A binder for this site on the ParE-like toxin domain-containing protein from Verrucomicrobiales had to cover aromatic and aliphatic side chains on a set of strands while accommodating the hydroxyl groups, backbone groups and positive charges around them.

Target sequence: MNSSVTASFRQALAALPPQVQARAKKQYQLWSSDHWHPSLHFKRVGPYWSARVDKGYRALGLEKKGRIYWFWIGPHDEYEERI

Starting minibinder, 94 residues: LSEERKQEFEKELFEELLKLYEKHKDSPKGRQLKTDMYTIYEIFQAIVEELAEREEELKAEGMGEGAEIIVEKEIEETGKELVEIFKIIIKLRQ

Folding the sequences together gives this model.
Amino acid sequence: MNSSVTASFRQALAALPPQVQARAKKQYQLWSSDHWHPSLHFKRVGPYWSARVDKGYRALGLEKKGRIYWFWIGPHDEYEERI
Amino acid sequence: LSEERKQEFEKELFEELLKLYEKHKDSPKGRQLKTDMYTIYEIFQAIVEELAEREEELKAEGMGEGAEIIVEKEIEETGKELVEIFKIIIKLRQ
């Protein structure tokens, strides 16, 4: 399974604290090598896929033909409003 | 795949998504639905760019004019699939 990111994802990521940005980069690399690694909590939520960045942050993607388009990343309480 | 052709596909998708959004914008979750509409549109734009790159690869492999036909068909199918996904989102937001 491959992935892409949207411009909105890039903008949202750039607005996060630097340590969260670094964690997101590590989690993306981990997801690329092992989608089902326990720390990712990679799972379906409605029409979207969810992944854990760290305790307080989540990312959302849409799957199309075996590719995930990551479109949002942000705080967990905002994530609850999007699912 | 010309820039004009990309814009035609994107405009057609957005107009269809907008029609669906307008029918449901006054629902309790209409604000989230607007965000979902732009999410779908942006994902479509990303896919169109990926397929334009694929078209150039197919031409380099010798497929010629067949590459454009294949890629445009995939763009149309992707647009239909994304509209169906948006309809599902609309139901989830009801």
């Amino acid at each position: 399974m491959n992935s892409s990111v949207t411009a909105s994802f890039r903008q949202a990521l750039a607005a996060l604290p630097p340590q969260v940005q670094a964690r997101a980069k590590k989690q993306y690399q981990l997801w690329s090598s092992d989608h089902w690694h326990p720390s990712l909590h990679f799972k379906r939520v409605g029409p979207y896929w969810s992944a854990r960045v760290d305790k307080g942050y989540r990312a959302l993607g849409l799957e199309k033909k075996g590719r995930i388009y990551w479109f949002w990343i942000g705080p967990h309480d905002e994530y609850e409003e999007r699912i | 795949l010309s820039e004009e052709r990309k814009q035609e596909f994107e405009k057609e998708l957005f107009e269809e998504l907008l029609k669906l959004y307008e029918k449901h914008k006054d629902s309790p979750k209409g604000r989230q639905l607007k965000t979902d509409m732009y999410t779908i549109y942006e994902i479509f734009q990303a896919i169109v760019e990926e397929l334009a790159e694929r078209e150039e690869e197919l031409k380099a492999e010798g497929m010629g004019e067949g590459a454009e036909i294949i890629v445009e068909k995939e763009i149309e199918e992707t647009g239909k699939e994304l509209v169906e996904i948006f309809k599902i989102i609309i139901k989830l937001r009801q």

However plausible, the structures and binding effects reported here were all computed, not measured.

The binder met the target through helices 2 and 3. Each mutant was built from, and compared with, the best design at that point, called the parent sequence. All replacements were in the binder, and residues of the target are identified as such.

Replacing leucine 13 with phenylalanine and serine 27 with leucine left the predicted hold on the target about as it was. Neither position, in helix 1 and a loop respectively, made steady contact with the target before or after, which probably explained the indifference. The parent sequence was retained.

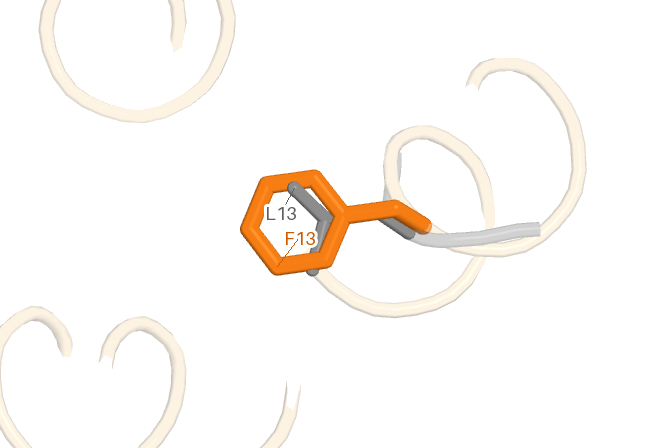
Leucine 13 (gray) to phenylalanine (orange), with no target residue, otherwise blue, close enough to be drawn. Each close-up shows one of several predicted models, with close polar atoms joined by dashes; the description keeps to bonds found in a majority of the models.

Predicted affinity after histidine 24 to tyrosine and isoleucine 88 to glutamate stood about level with that of the parent sequence. Position 24 in helix 1 remained out of contact, and Glu88 in helix 3 only grazed target Pro47. Binder Thr78 lost its hydrogen bond to target Lys64 at no evident cost. Neither replacement was kept.

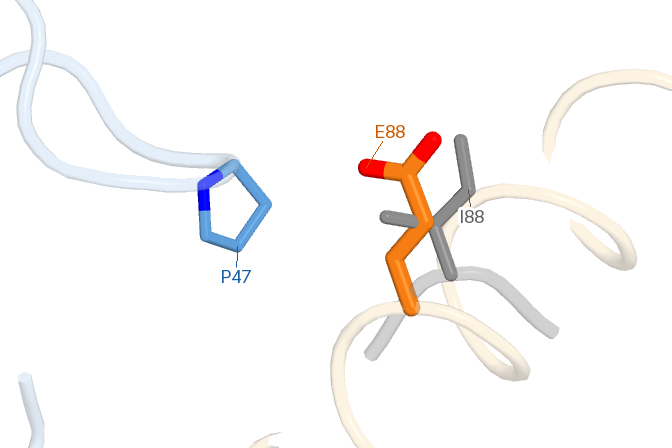
Isoleucine 88 to glutamate, with target Pro47.

Alanine 46 to valine, in helix 2, yielded a far tighter binder in the prediction. Ala46 had rested against target Tyr69 alone, whereas Val46 reached both Tyr69 and Thr6 of the target. The two added methyl groups probably filled space between these residues and buried more nonpolar surface. This mutant became the parent sequence.

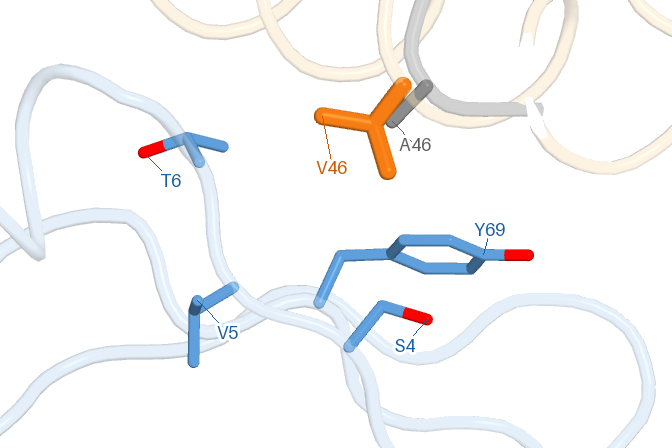
Alanine 46 to valine, with target Ser4, Val5, Thr6 and Tyr69.

The mutant combining isoleucine 47 to glutamine with threonine 78 to aspartate was predicted to be far less able to bind. Ile47 in helix 2 had lain against target Tyr69, and Thr78 in helix 3 against target Lys64. More polar side chains may have spoiled this packing, but the complex could not be modelled reliably, so the new contacts were unknown. Both replacements were discarded.

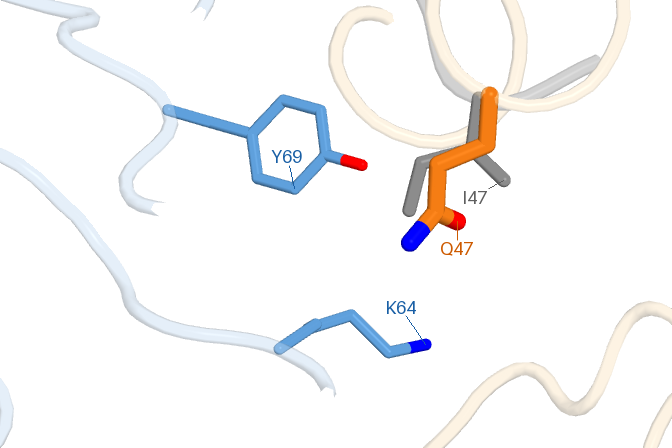
Isoleucine 47 to glutamine, with target Lys64 and Tyr69.

With the parent sequence as the baseline, isoleucine 43 to valine and glutamate 81 to aspartate raised computed affinity. In helix 2, Ile43 had touched target Leu62, Tyr69 and Phe71, of which Val43 kept only Tyr69 in this model. In helix 3, Asp81 preserved the salt bridge to target Lys64 without the glutamate's packing, and binder Ile47 now met that lysine. The shorter side chains may have let the helices settle differently, although the mixed gains and losses did not clearly explain the improvement. Both replacements were carried forward.

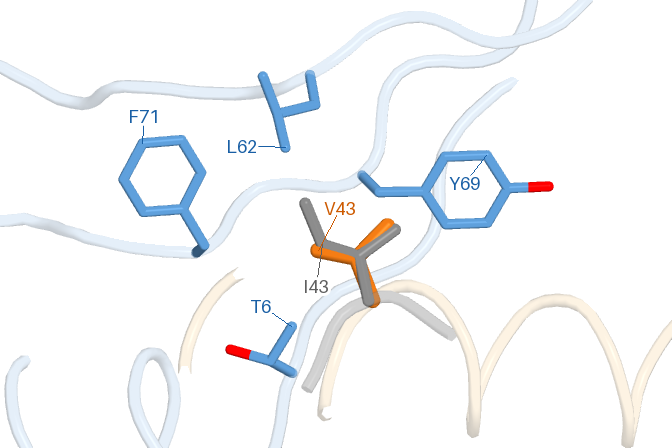
Isoleucine 43 to valine, with target Thr6, Leu62, Tyr69 and Phe71.

Glutamate 42 to glutamine and isoleucine 47 to glutamine, both in helix 2, left the modelled hold far looser. Glu42 had contacted target Thr6 and hydrogen-bonded to the side chain and backbone of target Ser8, whereas Gln42 merely brushed target Arg82. Gln47 kept target Tyr69 but lost target Lys64, and binder Glu50 lost its salt bridge to target Arg67. Either the missing charge at 42 or the added polarity at 47 could have shifted the binder. The parent sequence stood.

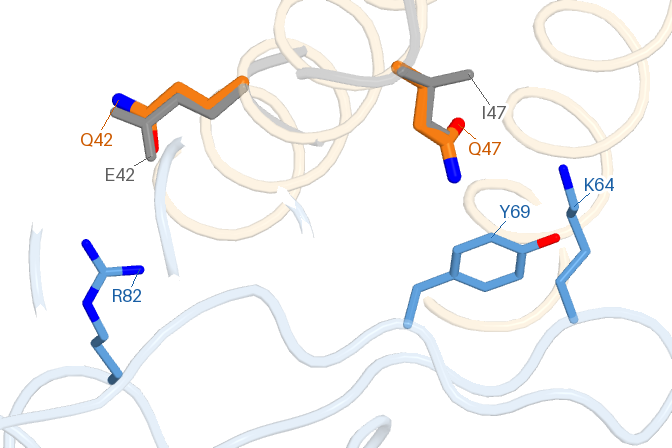
Glutamate 42 and isoleucine 47 each to glutamine, with the old binder overlaid on the new pose beside target Lys64, Tyr69 and Arg82.

Expected affinity after isoleucine 85 to valine and isoleucine 88 to methionine was roughly level with that of the parent sequence. In helix 3, Val85 settled against target Leu62, which Ile85 had only skimmed, and Met88 took over the contact of Ile88 with target Pro47. These exchanges among nonpolar side chains appeared to be tolerated, but were not adopted.

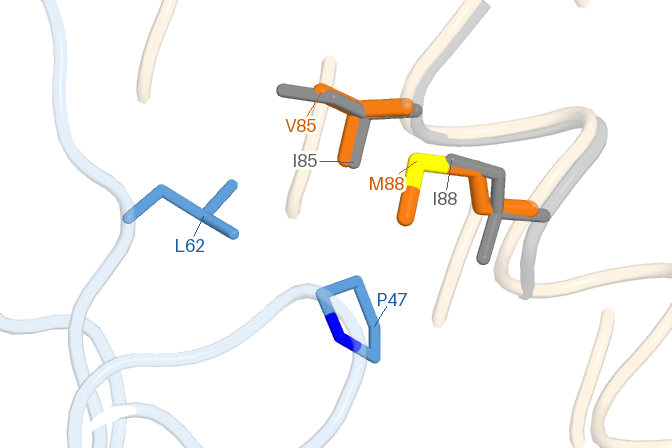
Isoleucine 85 to valine and isoleucine 88 to methionine, with target Pro47 and Leu62.

Isoleucine 40 to leucine and isoleucine 89 to leucine, applied together, yielded a tighter predicted binder. Position 40 in helix 2 stayed in marginal contact with target Leu62. In helix 3, Leu89 covered target Pro47 as well as target Tyr48, where Ile89 had met only the tyrosine, and binder Asp36 regained a hydrogen bond to that tyrosine. Leucine's branching farther from the backbone may have suited these two rings, although neither replacement was tested alone. Both entered the parent sequence.

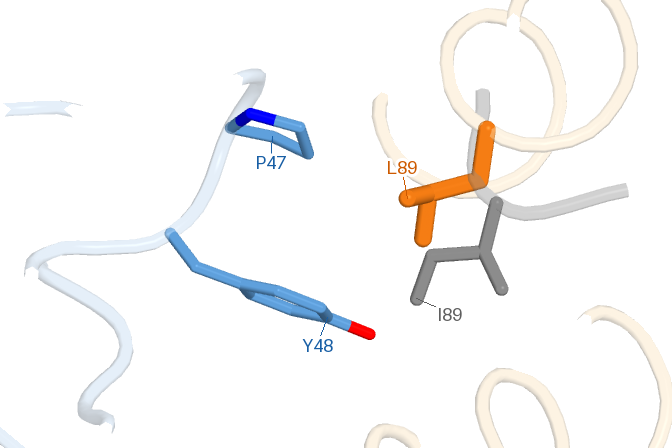
Isoleucine 89 to leucine, with target Pro47 and Tyr48.

Threonine 39 to isoleucine with isoleucine 47 to valine was expected to leave the binder less able to bind. In helix 2, Ile39 lay against target Phe71 just as threonine had, while Val47 retained target Tyr69 but no longer reached target Lys64. The shorter reach was a plausible cause, though a cost at position 39 could not be excluded. The pair was dropped.

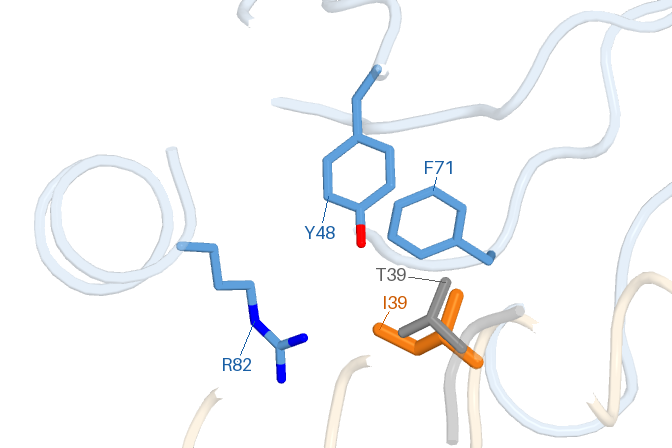
Threonine 39 to isoleucine, with target Tyr48, Phe71 and Arg82.

Relative to the parent sequence, glutamate 42 to tryptophan and valine 43 to histidine lowered predicted affinity sharply. Glu42 had hydrogen-bonded to target Ala7 and Ser8, and Val43 in this parent sat among target Leu62, Tyr69 and Phe71. No dependable bound arrangement emerged for the mutant. Tryptophan presumably could not replace the carboxylate's bonds, and histidine may have been too large or polar for the hydrophobic patch. Neither was retained.

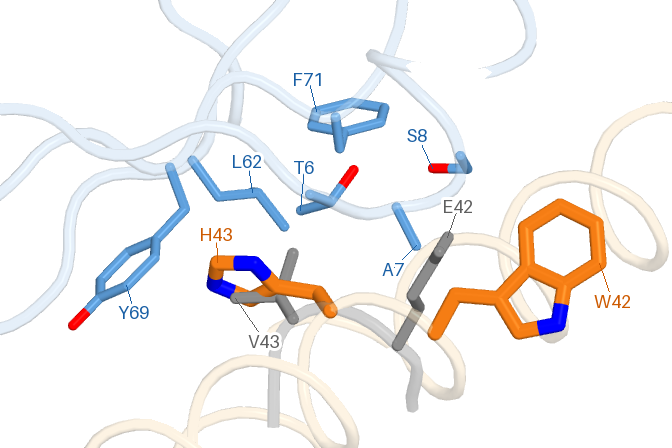
Valine 43 to histidine and glutamate 42 to tryptophan, with target Thr6, Ala7, Ser8, Leu62, Tyr69 and Phe71.

Isoleucine 47 to phenylalanine and glutamate 50 to aspartate made for a worse binder in the prediction. Phe47 contacted target Lys64 and Tyr69, as isoleucine had. Asp50, also in helix 2, kept the hydrogen bonds to target Ser4 and Tyr69 and the salt bridge to target Arg67, but lost the packing against the tyrosine. Several more distant contacts also disappeared, suggesting that the shorter acid or the bulkier ring had altered the fit. The parent sequence was unchanged.

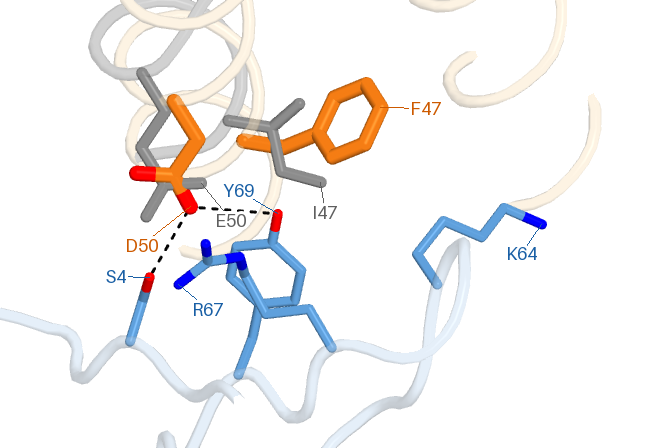
Glutamate 50 to aspartate and isoleucine 47 to phenylalanine, with target Ser4, Lys64, Arg67 and Tyr69.

Glutamate 50 to methionine left the computed hold on the target looser. Met50 leaned against target Arg67 but could not form the salt bridge, and the hydrogen bonds to target Ser4 and Tyr69 were gone. Nonpolar contact apparently did not compensate for a carboxylate suited to both the hydroxyls and the positive charge. Glu50 was kept.

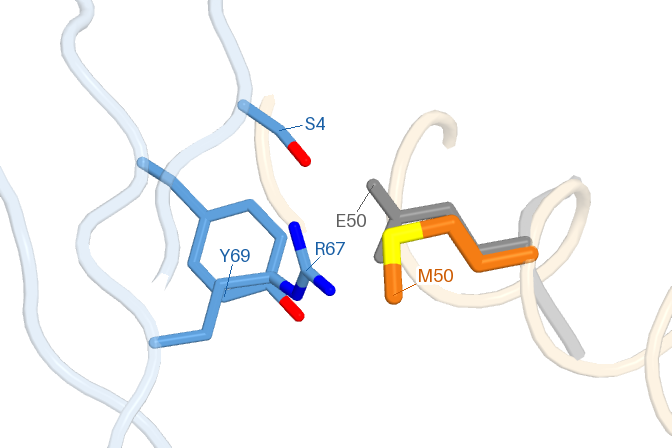
Glutamate 50 to methionine, with target Ser4, Arg67 and Tyr69.

Modelled affinity after isoleucine 85 to valine alone stood about level with that of the parent sequence. Val85 maintained contact with target Pro47 and gave up target Leu62, while binder Ile88 came against the proline. The extra methyl group of isoleucine thus seemed dispensable, but with no advantage to valine, Ile85 stayed.

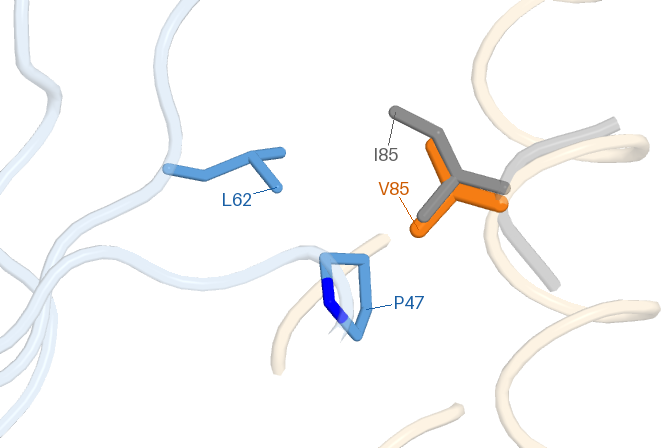
Isoleucine 85 to valine, with target Pro47 and Leu62.

Glutamate 42 to isoleucine and arginine 93 to isoleucine yielded a far looser binder in the model. Ile42 still touched target Thr6 but offered no hydrogen bonds to target Ala7 or Ser8. At the end of helix 3, Arg93 had bonded to the backbone of target Arg82 and Ile83, whereas Ile93 found no lasting partner. Polar anchors were removed at both positions, so the loss could not be assigned to one. The mutant was set aside.

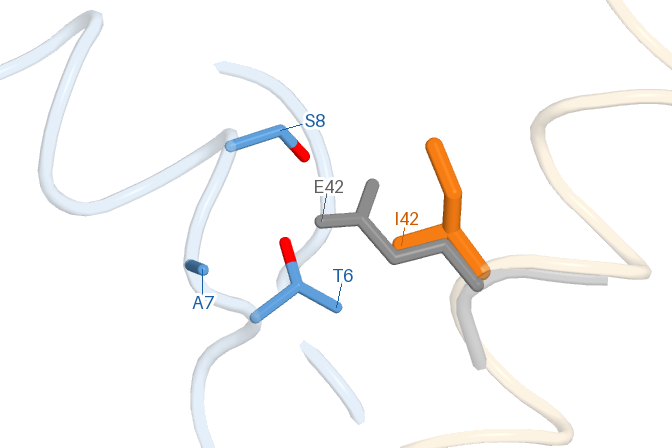
Glutamate 42 to isoleucine, with target Thr6, Ala7 and Ser8.

The leucine 40 to serine mutant was predicted to be about as able to bind as the parent sequence. Ser40 gave up the faint contact of Leu40 with target Leu62. This tolerance suggested that position 40 contributed little, and that the earlier gain from the paired leucines more likely arose at position 89. Leu40 remained.

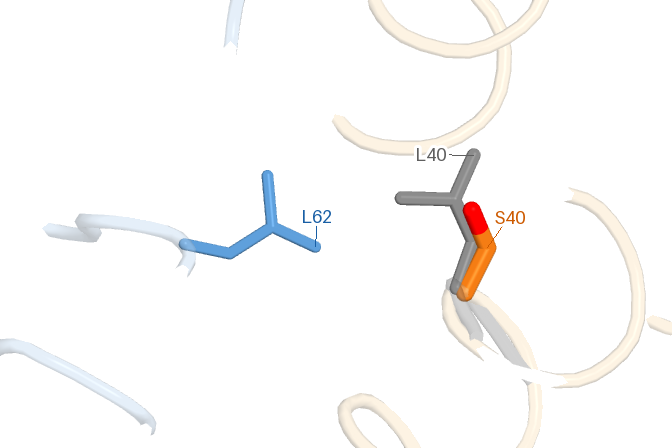
Leucine 40 to serine, with target Leu62.

Compared with the parent sequence, glutamate 42 to histidine and aspartate 81 to tryptophan greatly lowered expected affinity. His42 scarcely reached target Thr6 and lacked the glutamate's hydrogen bonds. Trp81 lay against target Glu63 and Lys64 in place of the salt bridge to that lysine. Ring contacts probably could not make up for the lost polar interactions, though the two effects were not separated. Both acidic residues were retained.

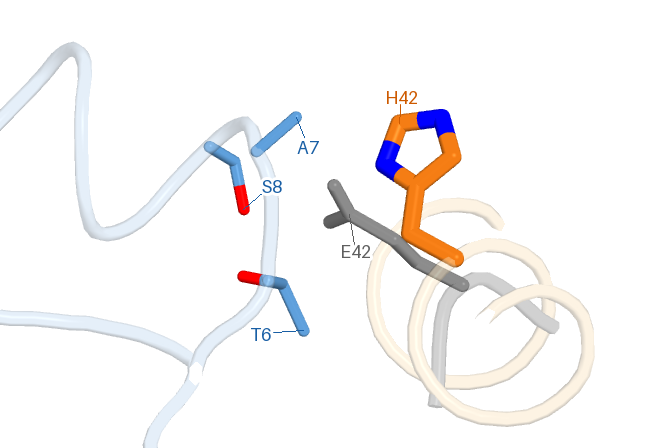
Glutamate 42 to histidine, with target Thr6.

Leucine 89 to tyrosine made for a far worse predicted binder. Tyr89 still contacted target Pro47 and Tyr48, but binder Ile85 lost target Leu62, and binder Arg93 lost its hydrogen bond to the backbone of target Ile83. The larger, more rigid side chain may have propped helix 3 away from the surface. Leu89 was kept.

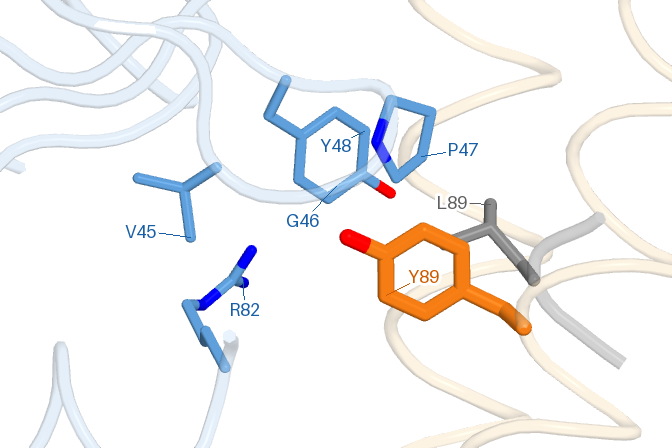
Leucine 89 to tyrosine, with target Val45, Gly46, Pro47, Tyr48 and Arg82.

The best design overall carried alanine 46 to valine, isoleucine 43 to valine, glutamate 81 to aspartate, isoleucine 40 to leucine and isoleucine 89 to leucine. It was predicted to bind far better than the starting design, and its interface was modelled with confidence.

Final sequence: LSEERKQEFEKELFEELLKLYEKHKDSPKGRQLKTDMYTLYEVFQVIVEELAEREEELKAEGMGEGAEIIVEKEIEETGKDLVEIFKILIKLRQ

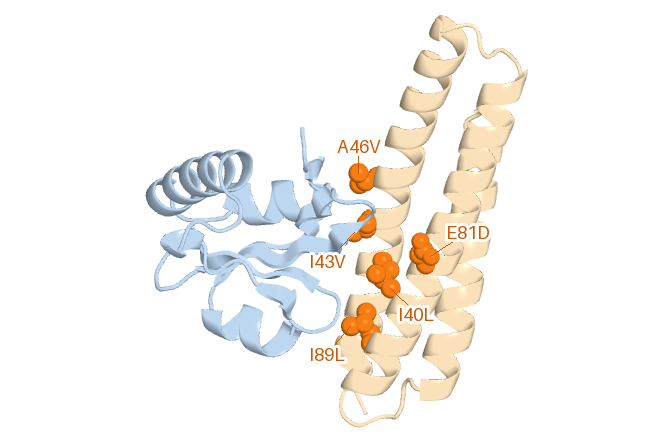
The final complex, with the target in pale blue, the binder in pale orange and the side chains that differ from the start as orange spheres.

The predictions favored a core of medium-sized aliphatic side chains on the binder. Valine at 46, between target Thr6 and Tyr69, gave the clearest gain. It was accompanied by valine at 43 over target Leu62, Tyr69 and Phe71, isoleucine at 47 spanning target Lys64 and Tyr69, and leucine at 89 against target Pro47 and Tyr48. Around this core they favored glutamate at 42 for target Ala7 and Ser8, glutamate at 50 for target Ser4, Arg67 and Tyr69, and aspartate at 81 for target Lys64. Binder Asp36, Glu74 and Arg93 supplied further polar contacts whose individual worth was not established, while positions 13, 24, 27, 40, 85 and 88 tolerated the replacements tried.

The predictions disfavored tyrosine at 89 and methionine at 50, each tested alone. On the evidence of paired replacements, they also argued against giving up Glu42, since every mutant lacking it fared far worse, against histidine at 43, and against a shorter, polar or aromatic residue at 47. The preferred surface was a closely fitted aliphatic patch, free of added bulky rings and bordered by carboxylates that met the target's hydrogen-bond donors and positive charges.